# Mutations in an antibody Fv against a DUF951 protein

The target is a DUF951 domain-containing protein from Eubacteriales: MPGKFFLYKYEVGDVVVMRKKHPCGSNRWLLTRVGSECKMTCEGCGRQMSMDRPTLEKATSDVIREKDTEEDNG

The starting Fv, with its heavy chain (HC) and light chain (LC) each numbered sequentially: VH: QVQLQESGPGLVKPSQTLSLTCSFSGFSFTGDGEIVGWIRQPSGKGLEWLAHIYSYGLKNYNPSLKSRLTISKDTSKNQVSLKITSVTAADTAVYFCARIRTRYLAMDSWGQGTLVTVSS VL: DIQMTQSTSSLSASVGDRVTITCRASQSVENLLNWYQQKPGKAVKLLIYWASSLHSGVPSRFSGSGSGTDYTLTISSLQQEDFATYFCQQSLQRPFTFGQGTKLEIK

Computed backbone of the complex, before any changes:
């Protein structure tokens, strides 16, 4: 069965909640680049990392997306 | 309508603790990603980010000031507070609070600022 | 820390002019670059976020461009109310840092 985030349409500015916590205690990562390789910054400590898209999809437990307009992101 | 207002002591003596409060309205500080932060501007100088706090409780501090800063929130009062210990004349500035947007980490709404002077 | 440089501290222009303000980062900020307007006695206003996106309520004469380390704010036809100080700010890496500002003055 495909995972919950299989082929998810990540956007720059999404906050990805990871299944596993970073050693700093946070599991929230701000996406700063989306492509075949995605870049992200830990909200807790500011560490930057990258991973390929399939790995990100498997690691994601939730995505928080701030709305620019209420209807577009509903 | 989003509004933020700073309040502070106006005058603080060297070595004392500076306490600031940001009161805001027009958005809820109870979700997962709202951010309020503090920025200061010494007279005739540039802007310096100090700290911010997430609605879920995470705090980030400017490393250059980290040992002297404490940011806190009171969600029921829609307030965020900042304390700066051991102040010197270099802490004389206008202090702003602002809402920071999670997606682009920009200060999209600012208070008018409050002047704090450190003087004996 | 990422240092933000606005090479011009003061710029003179007339109403109706096209004005360009520049900002350079000490390393790529990957378009996480915002522009603000500051006027004496008023709250600071966000103009542009993500290098080129116009914040809600900002007049369309304002635009942003650039990538990597080099960014610009353009005012296509300067208005009387646009005389202010303009700051860039990077939001890629903490501490978030600002350019020193460019003051736009009446010629």

All structures and binding effects here are computed predictions, untested by experiment.

## HC L to D at position 105

The starting design is the first reference, and its HC L105 rests against target L30. Is binding diminished with D here?

Yes, predicted binding is greatly diminished, and the mutation is dropped. The variant cannot be placed reliably on the target, probably because a carboxylate is costly to bury against a hydrophobic leucine.

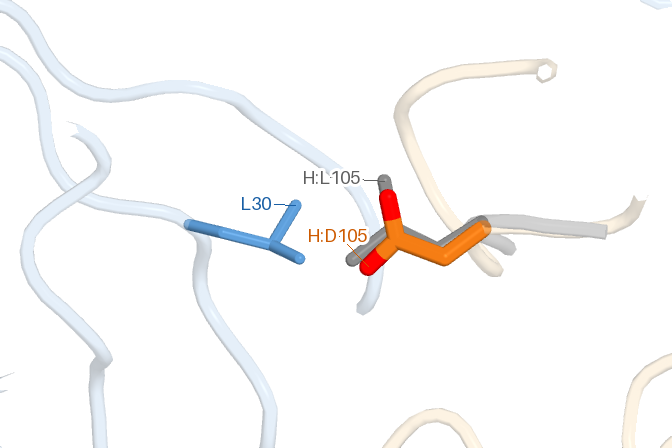
HC L to D at position 105, overlaid on the reference pose near target L30, with the old side chain gray, the new one orange and the target blue. Throughout, dashed lines are the polar contacts of just the one model drawn; the text goes by what most predictions agree on, which may be fewer bonds.

## HC R to K at position 103 and L to S at position 105

HC R103 forms a salt bridge with target E11, lies against G13 and E66, and hydrogen-bonds to E66 through its backbone. HC L105 contacts target L30. How would you characterise the effect of K103 and S105 together?

Unfavourable: predicted binding suffers, and the reference stands. K103 keeps the backbone bond but pairs with target D68 instead of E11, while S105 only grazes L30. Lost packing may outweigh new contacts from HC N60 and LC R94, though neither mutation can be blamed individually.

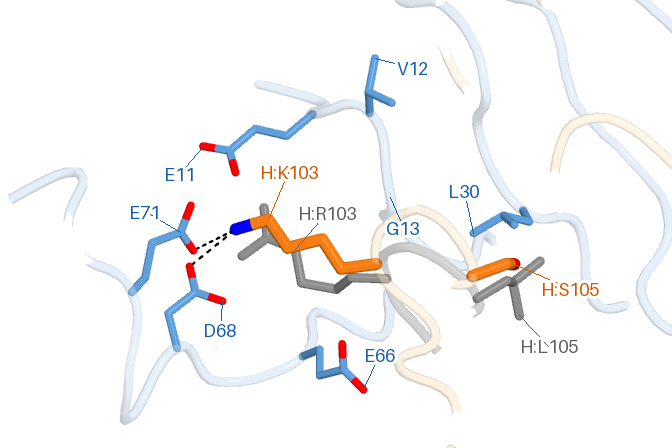
HC R to K at position 103 and L to S at position 105, with target E11, G13, L30, E66 and D68.

## HC Y to K at position 54

HC Y54 lies against target E43. What happens to affinity when K replaces it?

Predicted affinity falls sharply, so Y stays. K54 still touches E43 and even adds a salt bridge, while HC T102 and Y104 gain contacts. However, hydrogen bonds from HC D32 to target R28 and from LC R94 to target C42 disappear. A complementary charge seems a poor substitute for the ring.

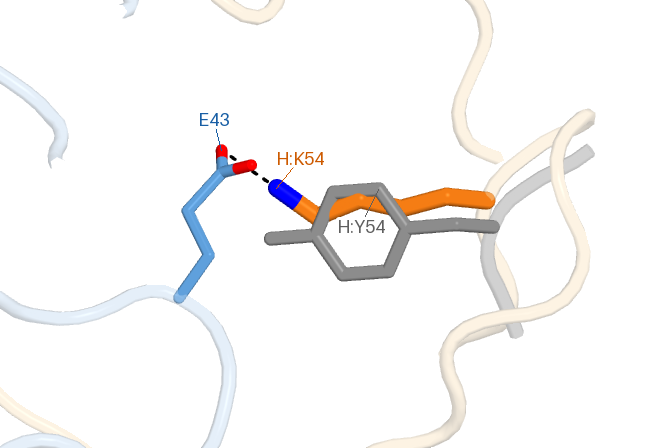
HC Y to K at position 54, beside target E43.

## LC L to W at position 32

LC L32 touches target T32. Is the W version a better binder than the reference?

Yes, it is predicted to be better, and it becomes the reference. W32 spans target V12, L30 and T32 and hydrogen-bonds to the T32 backbone. The indole probably suits this patch by combining a broad nonpolar face with a hydrogen-bond donor.

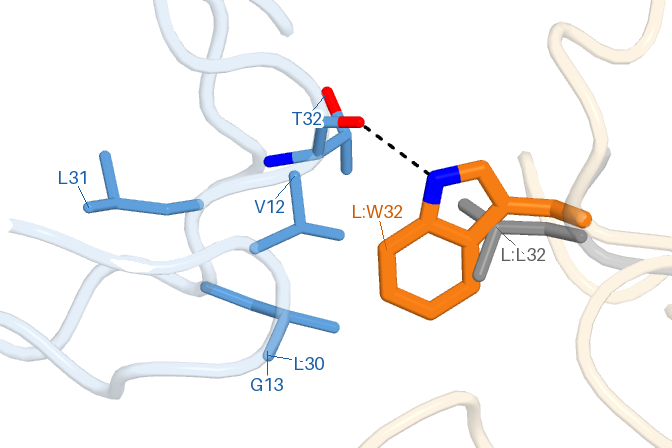
LC L to W at position 32, with target V12, L30 and T32.

## LC N to I at position 31

LC N31 has no lasting contact with the target. If I here were the only difference from the reference, would binding remain the same?

No, it is predicted to increase, and I31 joins W32 in the reference. I31 merely brushes target V12, but LC E30 gains a salt bridge with target R33, and the LC L92 backbone bonds to target Q48. The benefit may be largely indirect, through how the loops settle.

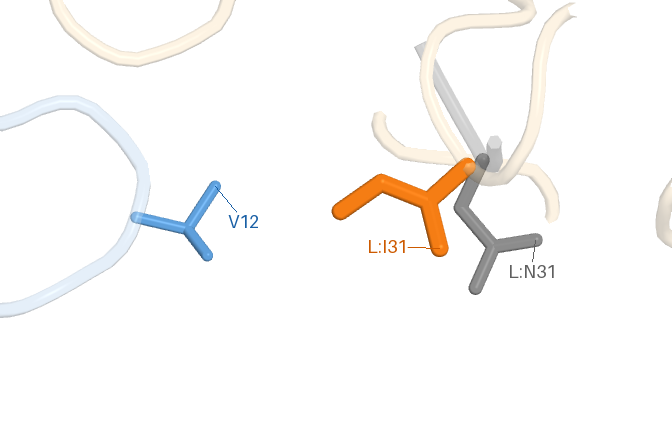
LC N to I at position 31, near target V12.

## HC N to H at position 60

HC N60 hydrogen-bonds to the backbone of target E43. Is binding diminished in the H variant?

Yes, modelled binding is diminished, and N is retained. H60 makes the same bond, but LC R94 loses its bonds to the target backbone at C42 and E43, and HC R103 no longer lies against target G13. The bulkier ring may disturb its surroundings.

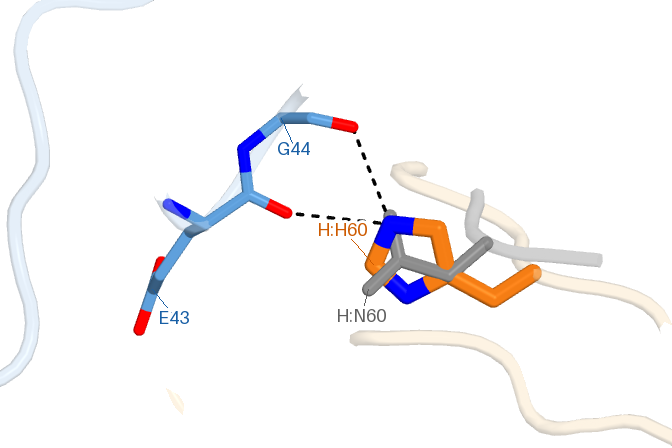
HC N to H at position 60, with target E43 and G44.

## LC I to L at position 31

LC I31 lightly touches target V12. How would you describe the effect of its isomer, L?

Unfavourable: computed binding suffers, so I stays. L31 has no persistent target contact, and the bond from LC L92 to target Q48 is lost. Since I outranks both N and L, its beta-branched shape may matter more than hydrophobicity alone.

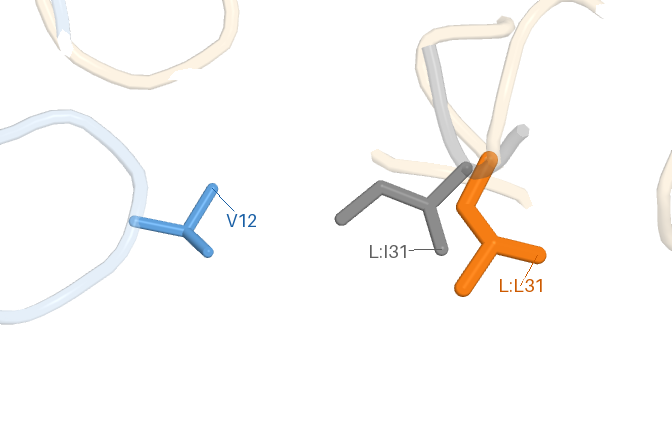
LC I to L at position 31, near target V12.

## HC R to L at position 101

HC R101 lies against target E66 and forms a salt bridge with it. What happens to affinity when L is introduced?

Predicted affinity falls, and the reference is unchanged. L101 only skims target E66 and T69. A shorter, uncharged side chain cannot pair with this acidic loop, which likely explains the decline.

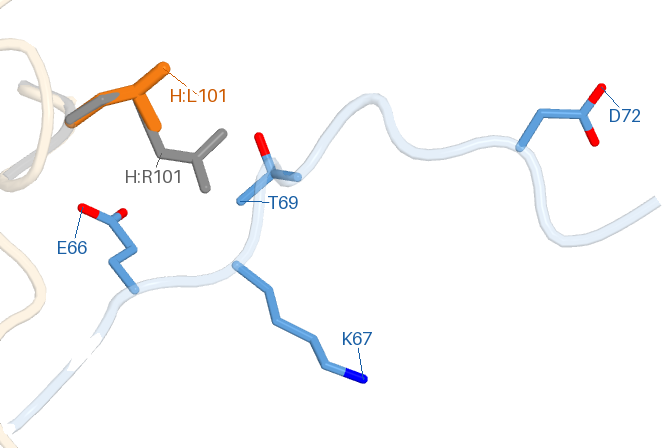
HC R to L at position 101, with target E66 and T69.

## HC G to A at position 26 and Y to W at position 104

Neither HC G26 nor HC Y104 consistently touches the target. Is a version carrying A26 and W104 a better binder than the reference?

No, they are predicted to be on par, and neither mutation is kept. A26 stays out of contact, while W104 meets target D68. That extra contact brings no evident net gain in this pairing.

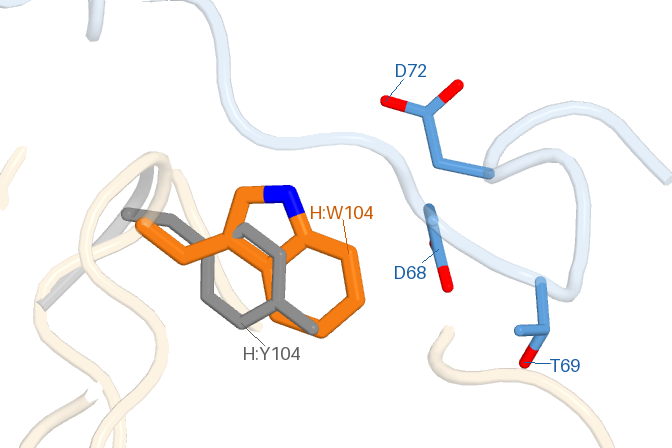
HC Y to W at position 104, with target D68, T69 and D72.

## HC R to S at position 103 and LC R to H at position 94

HC R103 engages target E11, G13 and E66, while LC R94 hydrogen-bonds to the backbone of target C42 and E43. If S103 and H94 were the only differences, would binding remain the same?

No, it is expected to decrease greatly, and both are discarded. No dependable bound arrangement emerges. Removing two long, positive donors from acidic surroundings plausibly costs two anchors, but this round cannot separate their effects.

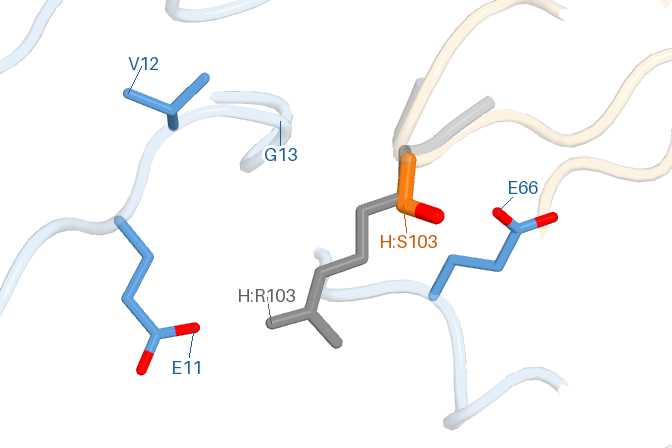
HC R to S at position 103, overlaid on the reference pose with target E11, G13 and E66.

## HC Y to M at position 54

HC Y54 rests on target E43. Is binding diminished with M in its place?

Yes, predicted binding is greatly diminished, and Y stays. M54 still reaches E43, but the binder shifts on the target and LC L92 loses its bond to target Q48. With both K and M faring badly, the rigid ring appears to provide support that flexible chains cannot.

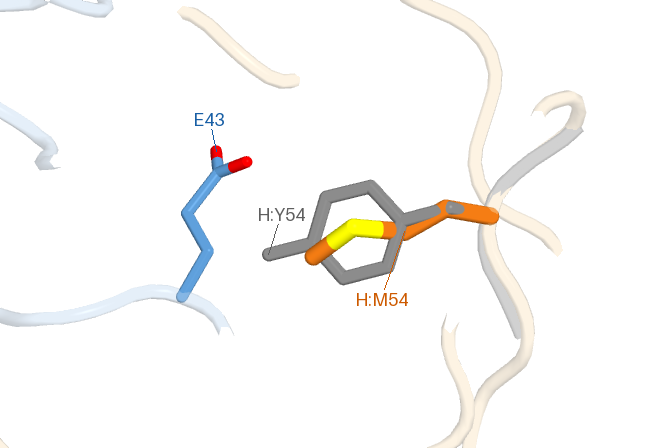
HC Y to M at position 54, beside target E43.

## HC D to M at position 32

In the current reference, HC D32 hydrogen-bonds through its backbone to target R28. How would you characterise the effect of M?

Neutral: predicted binding is essentially unaltered, and D remains. M32 makes the same bond, and a contact made by the backbone probably depends little on the side chain.

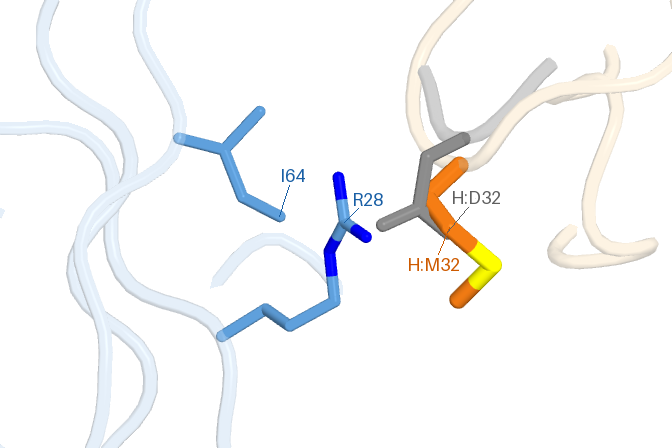
HC D to M at position 32, with target R28 and I64.

## HC L to Y at position 105 and LC R to F at position 94

HC L105 contacts target L30, and LC R94 bonds to the backbone of target C42 and E43. What happens to affinity with Y105 and F94 together?

Modelled affinity falls steeply, and neither is carried forward. Y105 still meets L30, while F94 leans on target G46 without the former hydrogen bonds. Their loss is a plausible cause, although the extra bulk at HC 105 could also contribute.

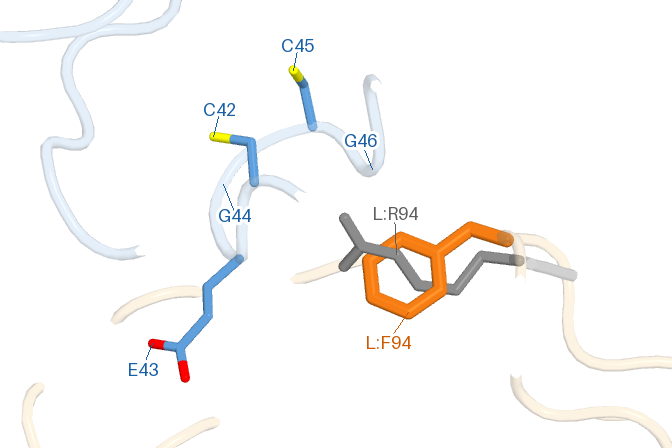
LC R to F at position 94, with target C42, E43 and G46.

## HC T to H at position 102

The backbone of HC T102 hydrogen-bonds to target E66. Is the H version a better binder?

No, the two are predicted to be on par, so the reference stands. H102 keeps that bond and nestles against target V15 and E66, while HC R103 gains a salt bridge with target D68. The contacts do not explain the lack of improvement.

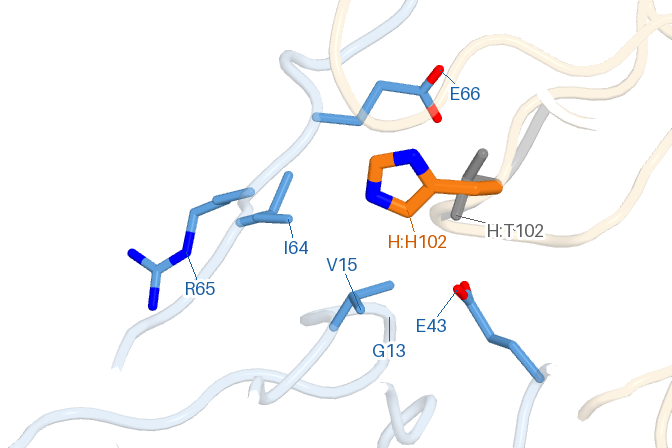
HC T to H at position 102, with target V15 and E66.

## HC G to Y at position 33 and T to Q at position 102

HC G33 makes no sustained target contact, and HC T102 has its backbone bond to target E66. If Y33 and Q102 were the only differences, would binding remain the same?

No, it is predicted to increase, and both enter the reference. Y33 lies against E66. Q102 keeps the backbone bond, touches target V15 and hydrogen-bonds to the backbone of target G13, while LC R94 gains a bond to that of target G44. The longer reach of either new side chain may help, but neither is tested alone.

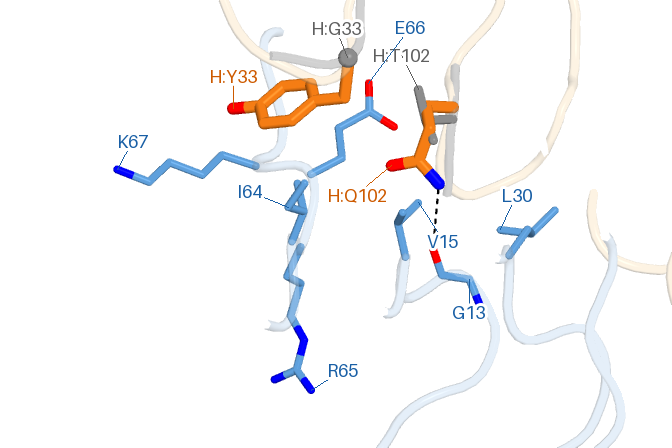
HC G to Y at position 33 and T to Q at position 102, with target G13, V15 and E66.

## What the predictions favour

The best design in the series carries LC I31 and W32 with HC Y33 and Q102, and is predicted to bind far better than the start: VH: QVQLQESGPGLVKPSQTLSLTCSFSGFSFTGDYEIVGWIRQPSGKGLEWLAHIYSYGLKNYNPSLKSRLTISKDTSKNQVSLKITSVTAADTAVYFCARIRQRYLAMDSWGQGTLVTVSS VL: DIQMTQSTSSLSASVGDRVTITCRASQSVEIWLNWYQQKPGKAVKLLIYWASSLHSGVPSRFSGSGSGTDYTLTISSLQQEDFATYFCQQSLQRPFTFGQGTKLEIK

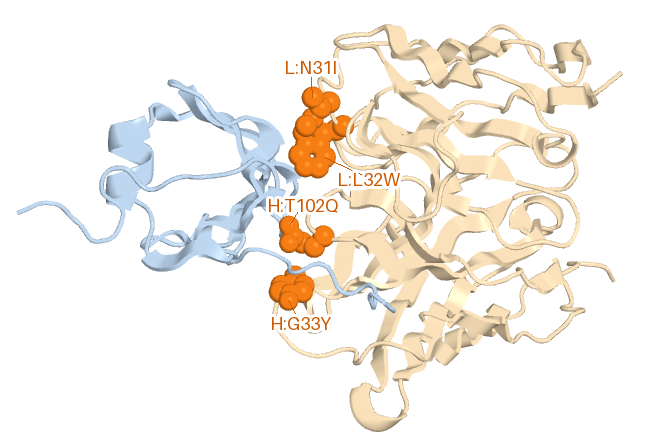
The final complex, with the target pale blue, the binder pale orange and the side chains that differ from the start as orange spheres.

Facing target E11, E66 and D68, the predictions favour long, positive side chains in the third HC binding loop: R101 and, on evidence from paired mutations only, R103. Nearby, HC Y33 and Q102 are favoured as a pair.

The patch formed by target V12, L30 and T32 calls for nonpolar packing from HC L105 and the large ring of LC W32, with beta-branched LC I31 at its edge. Around target E43, the favoured set is aromatic HC Y54, compact polar HC N60 and probably a long hydrogen-bond donor such as LC R94.

The predictions argue against an acid at HC 105, flexible replacements for HC Y54, H at HC 60, L at LC 31 and giving up the interface arginines. The mutations tried at HC 26, 32 and 104 are tolerated without benefit, and an added contact, even a salt bridge, does not by itself mean stronger predicted binding.